User: The target is a cupin type-2 domain-containing protein from Phanerochaetaceae.

Target sequence: MTANRDSLPYRISTSELPAESFRTIPHPLNPECIRQSFSLGDACGLTKLGVHVCRVAPHTQSSVLHWHSNEDEWIYILEAGGSGATVIIQAGDDAALKEEKAQKGDFFAFPAGKRISHALRAGDQELVYLCSGSRLEMDVCTYPSVGKSLVIDRTKGGSNWFVNESAKERW

Starting binder: SEESARRDRELIESLEALAAADPSDPADRREIDRSSSALRYRHFKRRSSSSPEVVARARELLARISALQ

Predicted complex (target, then binder):
């Protein structure tokens, strides 16, 4: 371990984080979806939850639309600018996409197993939000629009794998 | 101070270890992802107390770690 968890802070002021604290993350399934992220949870020693503060440049999408089989996920909008941001929703894997306004103070909850794929898009100004999810040993993150799932394996020796949905066979 | 020099040494050693990790190894991948924010934050909090040489080295190592992610 590169840091002793007992020595980690219990408080980080996100308003004081410099830009170089953030990691730029283009999405592996669509590199035009880009966010800057700082893991508050890891920096403070949380192990059962992921907690990130994320920044998304104007007119940029945060991620590829997805839902989780085994992760409760929530998002809270900290800043979206005067014109606001957009939440993109696909309620059901075959449903049409809907776009809804999203603004500072909005809370979104995406319970594990609920097939509501989601992503955010910044408007005219930078979007800043908190994103959190439970961190269980096994999870599947499904991306219906691109026909892929990410199998997340946090067990010892495990790793994450993309699989094509077309490879599924009924049990 | 002696304590400040010790903390700088510990930060640099931790950054060097993480920068040397193999991103194709699952355990190393998890350690890179889990530790990088904590080390970035520690660098941020220490940069006004550390010598310019330590700050520059930490920035170089953090850039290498980012390239592994």
């Amino acid at each position: 371990m590169t840091a002793n968890r007992d020595s980690l802070p219990y408080r980080i002021s996100t308003s004081e984080l410099p830009a170089e604290s953030f990691r730029t993350i283009p999405h592996p399934l669509n590199p035009e979806c880009i966010r800057q992220s700082f893991s508050l949870g890891d920096a403070c020693g949380l192990t059962k939850l992921g907690v990130h503060v994320c920044r998304v440049a104007p007119h940029t999408q945060s991620s590829v639309l997805h839902w989780h089989s085994n992760e409760d996920e929530w998002i809270y909008i900290l800043e979206a600018g005067g014109s606001g941001a957009t939440v993109i929703i696909q309620a059901g894997d075959d449903a049409a996409l809907k776009e809804e306004k999203a603004q500072k103070g909005d809370f979104f909850a995406f319970p594990a197993g609920k097939r509501i794929s989601h992503a955010l898009r910044a408007g005219d100004q930078e979007l800043v939000y908190l994103c959190s999810g439970s961190r269980l040993e096994m999870d599947v993150c499904t991306y219906p629009s691109v026909g892929k799932s990410l199998v997340i394996d946090r067990t010892k020796g495990g790793s994450n794998w993309f699989v094509n949905e077309s490879a599924k066979e009924r049990w | 101070s002696e304590e400040s020099a010790r903390r700088d040494r510990e930060l640099i050693e931790s950054l060097e270890a993480l920068a040397a990790a193999d991103p194709s190894d699952p355990a190393d991948r998890r350690e890179i992802d889990r530790s990088s924010s904590a080390l970035r934050y520690r660098h941020f909090k220490r940069r006004s107390s550390s010598s310019p040489e330590v700050v520059a080295r930490a920035r170089e190592l953090l850039a290498r770690i980012s390239a592994l992610q």

Expert: All structures and binding effects here are predictions, not measurements, and may be mistaken.

User: The first step is Y41S in the binder. What happens?

Expert: Y41, on helix 2, nestles among target P9, I12, L17 and F38. Predicted affinity decreases sharply, and the binder can no longer be placed reliably. Serine is probably too small and polar to cover this hydrophobic patch.

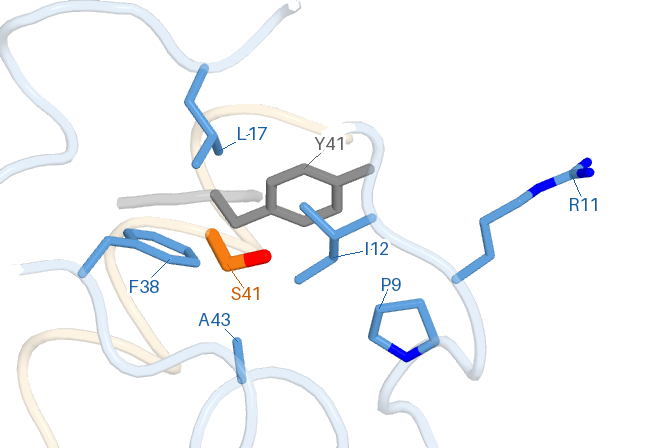
Y41S near target P9, I12, L17 and F38, with the old side chain gray, the new one orange and target residues blue. In every panel, a dashed line is a polar contact in that particular model; a bond that most other predictions lack is treated as absent in the text.

User: What about S14I with H43L?

Expert: Neither S14 on helix 1 nor H43 on helix 2 consistently touches the target. The pair is superior by the score and becomes the working design. The new residues make no lasting contact either, and binder R47 loses its salt bridge to target E20, so contacts do not explain the gain.

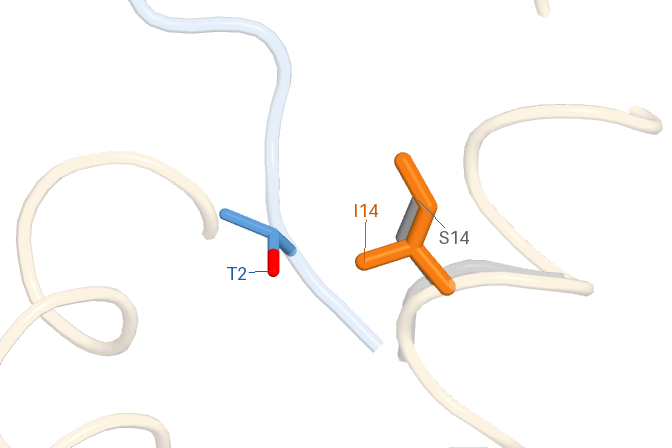
S14I beside target T2.

User: And R34H with R40S, both on helix 2?

Expert: Binder R34 sits near the similarly charged target R5, while R40 rests on target S21. This variant comes out far behind in the prediction, with no dependable placement. Either arginine could matter.

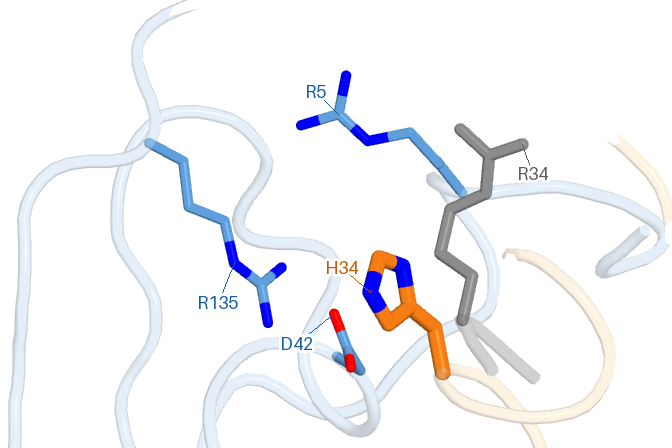
R34H with target R5, D42 and R135.

User: What does R34H do alone?

Expert: It removes the same arginine beside target R5, and predicted affinity decreases. Histidine meets target D42, while binder R59 loses a salt bridge to target E20. The milder loss suggests that R40S added to the previous one.

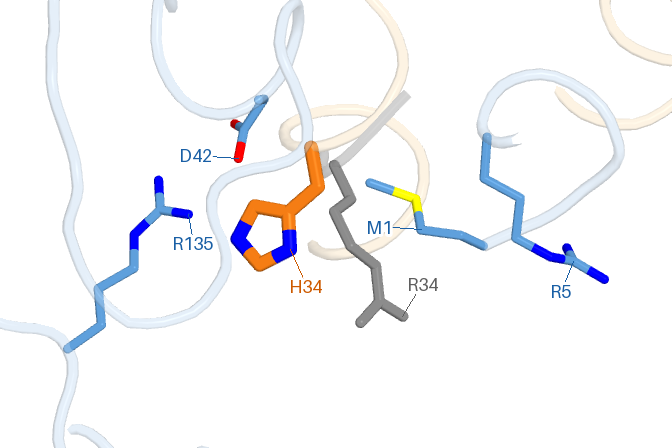
R34H amid target M1, R5, D42 and R135.

User: How do A27D and F44L fare?

Expert: On helix 2, A27 has no regular partner, and F44 lies against target E16 and P18. The pair comes out ahead in the prediction and is kept. D27 forms a salt bridge with target K156 and a hydrogen bond to the G157 backbone, while L44 retains only P18. Binder R47 also regains target E20. The new charge pairing plausibly helps, though neither substitution is isolated.

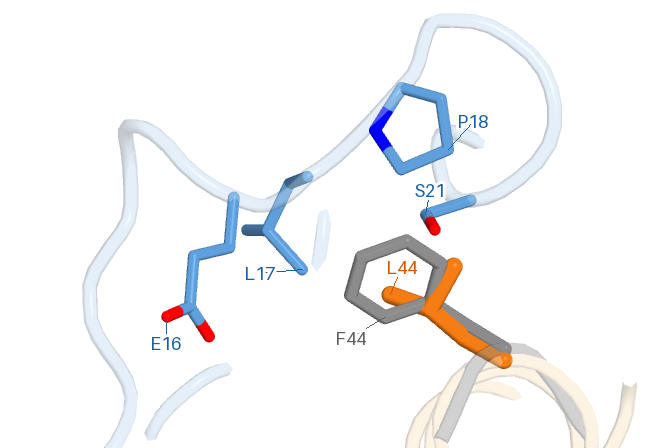
F44L beside target E16, L17, P18 and S21.

User: Suppose A38L accompanies the reversal L44F.

Expert: Binder A38 touches target A43, and L44 touches target P18. The result is inferior by the score. Both larger side chains keep the same partners, and binder R47 loses its bridge to target E20, so the added bulk seems to gain nothing here.

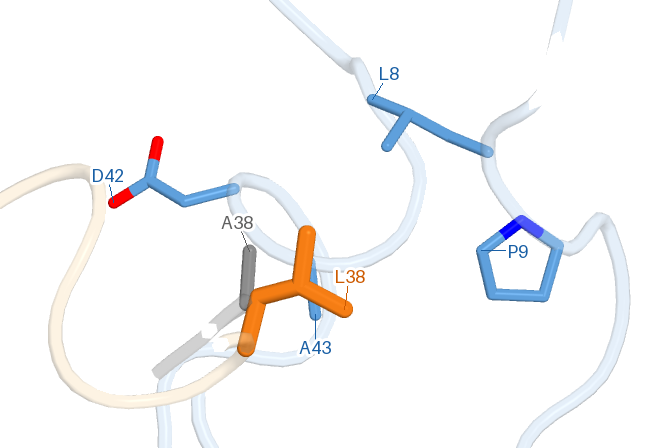
A38L near target L8, P9, D42 and A43.

User: What follows from D33S?

Expert: Binder D33 only grazes target D42. Predicted affinity decreases greatly, and no trustworthy complex emerges. So faint a contact does not explain this; the aspartate may help organize the arginines on its own helix.

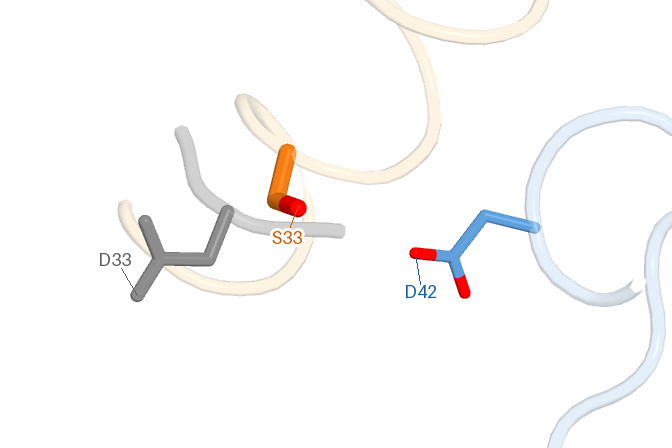
D33S beside target D42.

User: What if A38L and L44F come with I14S?

Expert: In the working design, I14 now touches target T2 and A3, while A38 and L44 meet target A43 and P18, respectively. Predicted affinity increases, and all three are carried forward. L38 reaches target R5, L8 and A43, F44 covers E16 and P18, and binder S35 hydrogen-bonds to R5. Only I14S distinguishes this from the earlier pair, so the smaller serine may let the target's N-terminal loop settle against helix 2.

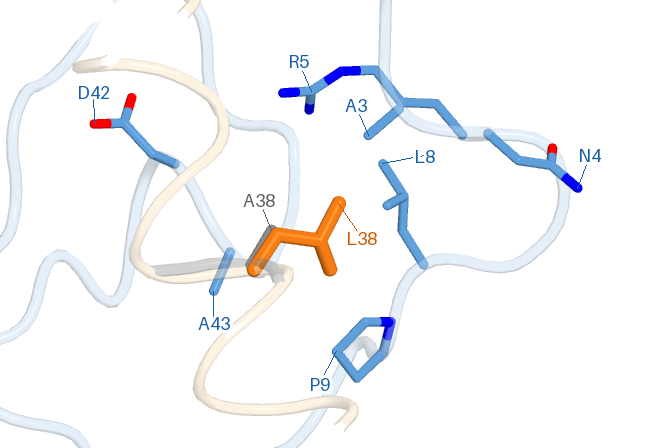
A38L among target R5, L8, P9 and A43.

User: How about A58V, on helix 3?

Expert: A58 has no persistent target contact. Valine is superior by the score and joins the working design. It makes no lasting contact either; elsewhere, binder S14 closes on target A3 and binder D28 leaves target M1. Any benefit is presumably indirect.

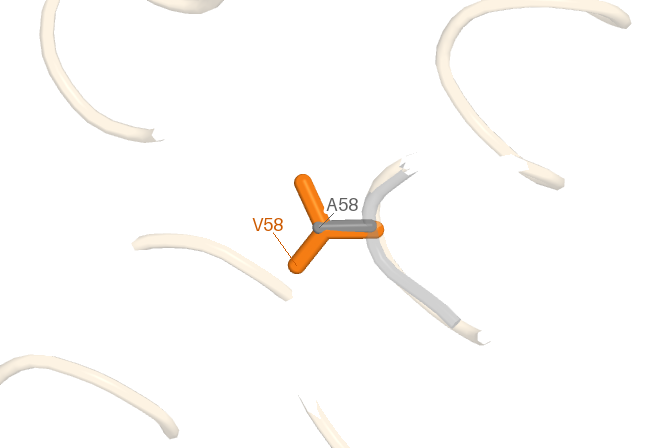
A58V, with no target residue near enough to draw.

User: What happens with D27A and L43M?

Expert: Binder D27 holds target K156 and the G157 backbone, while L43 brushes target E20. The variant comes out behind in the prediction. Methionine rests more fully on E20, but alanine gives up both loop partners, and binder R30 loses its hydrogen bond to target D153. A looser hold on that loop is the likely cost.

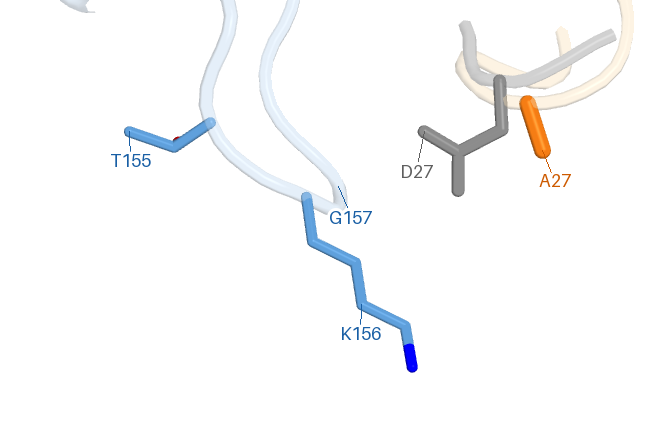
D27A near target T155, K156 and G157.

User: And S37A, F44Y and Q69N together?

Expert: Binder S37 sits against target F38 and hydrogen-bonds to the S39 backbone. F44 covers target E16 and P18, and the terminal Q69 meets target R23. The combination is far inferior by the score. Tyrosine adds hydrogen bonds to E16, but alanine loses the one to S39, asparagine scarcely reaches R23, and binder Y41 parts from target L17. These losses may outweigh the additions.

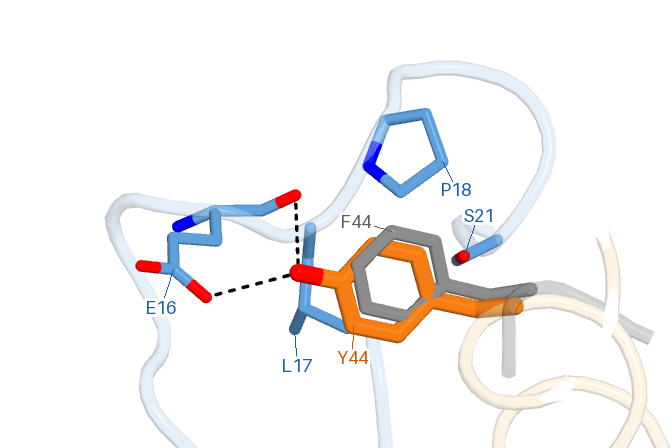
F44Y alongside target E16, L17, P18 and S21.

User: The next step combines D27E, S35N and R40P.

Expert: Binder D27 pairs with target K156, while S35 and R40 hydrogen-bond to target R5 and the E20 backbone, respectively. Predicted affinity decreases steeply, leaving the binding arrangement uncertain. Proline could distort helix 2, although the other substitutions may contribute.

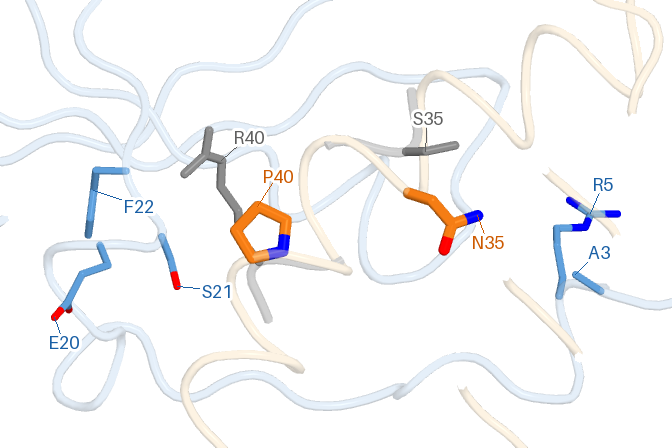
R40P and S35N with target A3, R5, E20 and S21.

User: What about S35I with R47G?

Expert: S35 hydrogen-bonds to target R5, and R47 lies on target P18 while bridging to E20. This pair comes out well behind in the prediction. Isoleucine touches target M1 instead, and glycine has no partner. Losing both polar links probably hurts, and glycine may also loosen the helix.

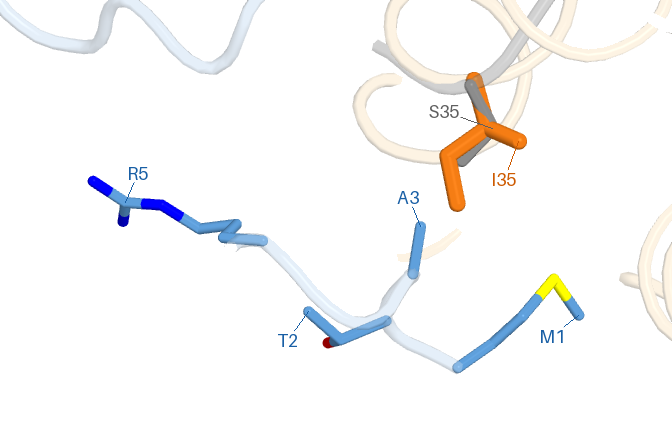
S35I near target M1, T2, A3 and R5.

User: How do L38E, Y41E and L43K perform?

Expert: L38 contacts target L8 and A43, Y41 occupies the patch around target I12, and L43 skims target E20. The variant is greatly inferior by the score and has no reliable placement. Burying carboxylates against nonpolar surface is a likely cause.

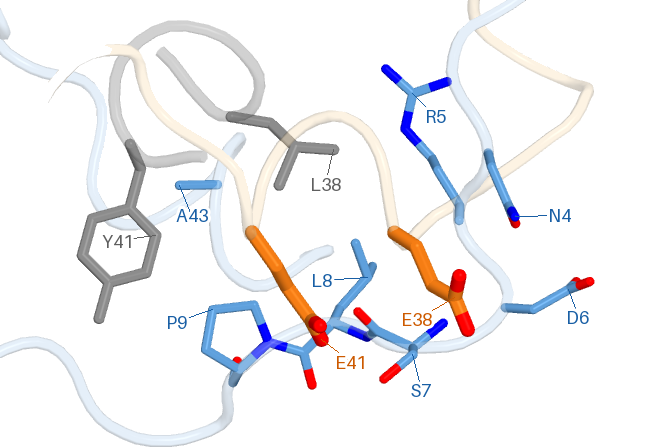
Y41E and L38E, laid onto the earlier design's pose, near target R5, L8, P9 and A43.

User: And R34K with F44L?

Expert: Binder R34 now leans on target R5 despite their like charges, and F44 spans target E16 and P18. There is a large decrease in predicted affinity. Lysine settles against target D42, leucine keeps only P18, and binder S35 loses its bond to R5. Since F44L was part of an earlier gain, either lysine or the changed surroundings may be responsible.

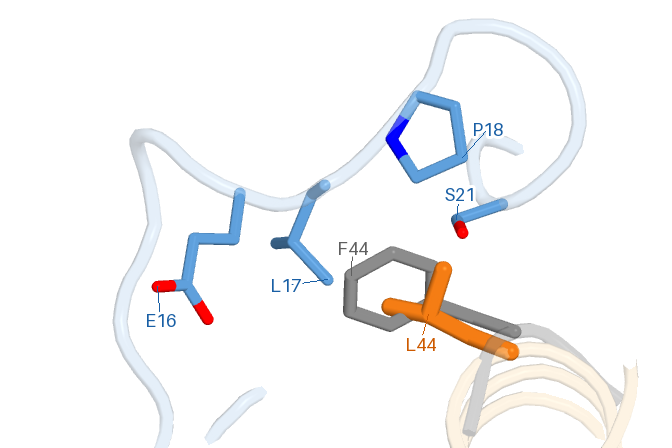
F44L with target E16, L17, P18 and S21.

User: What does Q69E do?

Expert: Q69 rests against target R23. Glutamate comes out far behind in the prediction. It forms a salt bridge with R23, but binder S14 and L39 lose target A3, and binder R47 loses its bridge to target E20. The local gain seems to come at the expense of the wider fit.

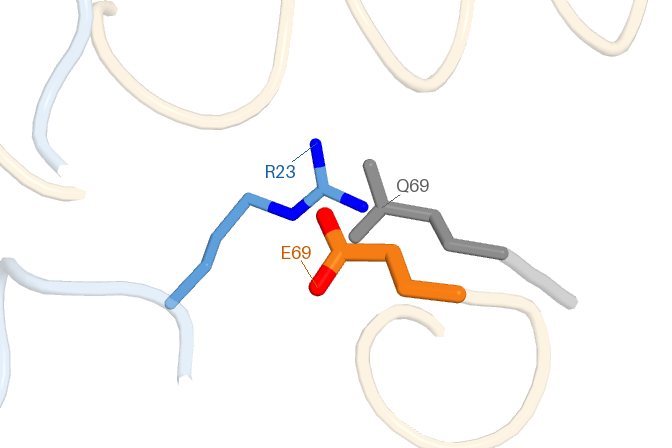
Q69E beside target R23.

User: What about Y41F with L43N?

Expert: Y41 touches target P9, I12, L17 and F38, and L43 lightly meets target E20. Predicted affinity decreases substantially. Phenylalanine loses P9, asparagine makes no stable contact, and binder E31 loses a salt bridge to target R5. The tyrosine hydroxyl may matter, but so may asparagine's poor helix propensity.

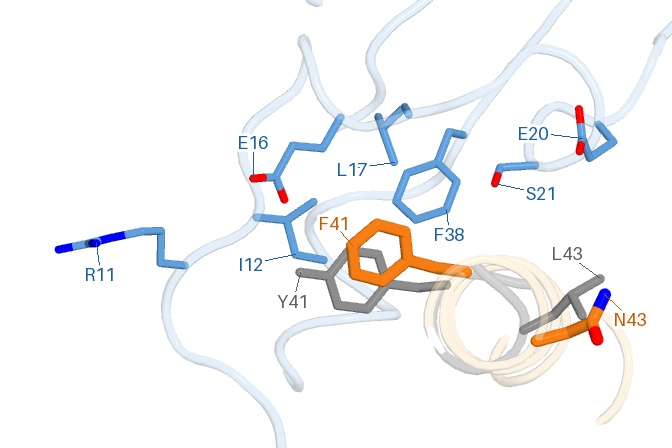
Y41F and L43N among target I12, L17, E20 and F38.

User: And Y41R?

Expert: This replaces the same ring between target P9, I12, L17 and F38. It is far inferior by the score, with no convincing bound arrangement. Arginine has length, but its charge probably suits this hydrophobic patch poorly.

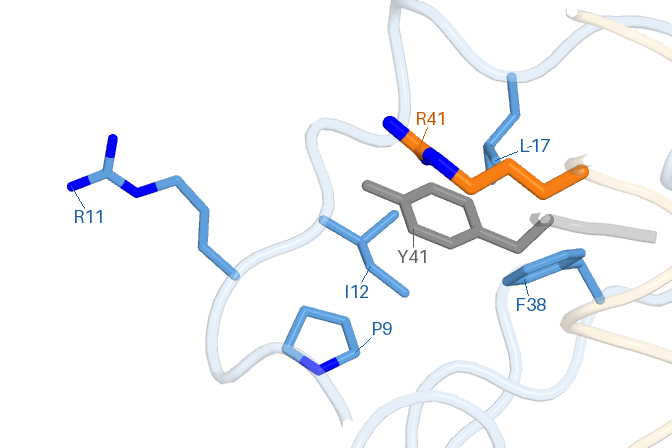
Y41R near target P9, R11, I12, L17 and F38.

User: How do R30N, R40T and F44W turn out?

Expert: Binder R30 hydrogen-bonds to the backbone of target D153, T155 and G158. R40 engages target E20 and S21, and F44 covers target E16 and P18. The trio comes out far behind in the prediction, and the binder shifts. Asparagine only grazes G158, threonine loses the backbone bond to E20, and tryptophan keeps the same partners. Losing the arginines' reach is a plausible explanation.

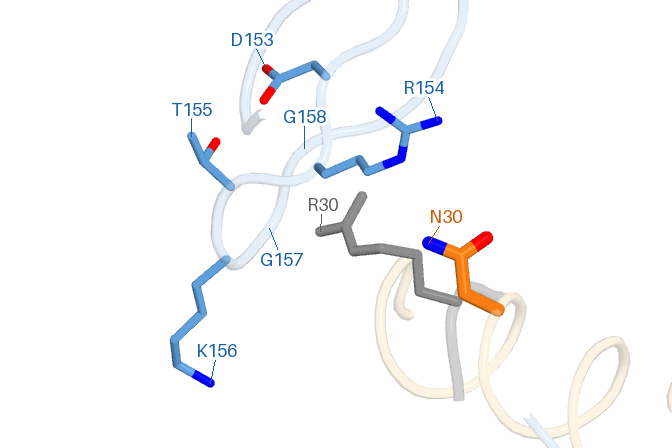
R30N beside the target loop from D153 to G158.

User: Which design is best overall?

Expert: The working design carrying D27, L38, L43 and V58, reached with A58V, is far superior to the start by the score and has a confidently predicted interface.

Its sequence: SEESARRDRELIESLEALAAADPSDPDDRREIDRSSSLLRYRLFKRRSSSSPEVVARVRELLARISALQ

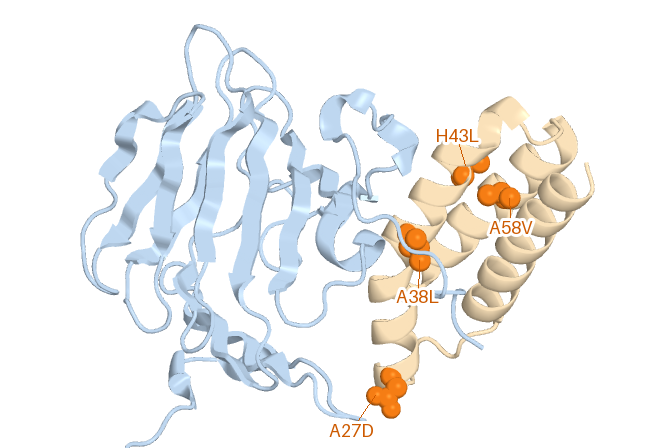
The final complex, with the target pale blue, the binder pale orange and side chains that differ from the start as orange spheres.

User: What does this target want from a binder?

Expert: The predictions favor an interface carried by helix 2. At its center, Y41 covers target P9, I12, L17 and F38, and S37 hydrogen-bonds to the target S39 backbone. Hydrophobic L38 and F44 extend this surface to target L8, A43 and P18, and are favored together when binder position 14 is a small serine.

Around that center, they favor an aspartate at 27 for target K156, long arginines at 30 and 40 for exposed target backbone, S35 for target R5, and R47 for target E20. Binder D33, R34 and Q69 are worth keeping, since a single substitution at each lowers predicted affinity, and V58 is favored without direct contact.

They argue against small or charged residues at 41 and, less certainly, against proline or glycine within helix 2. A new salt bridge or hydrogen bond is no guarantee of higher predicted affinity when established contacts are lost elsewhere.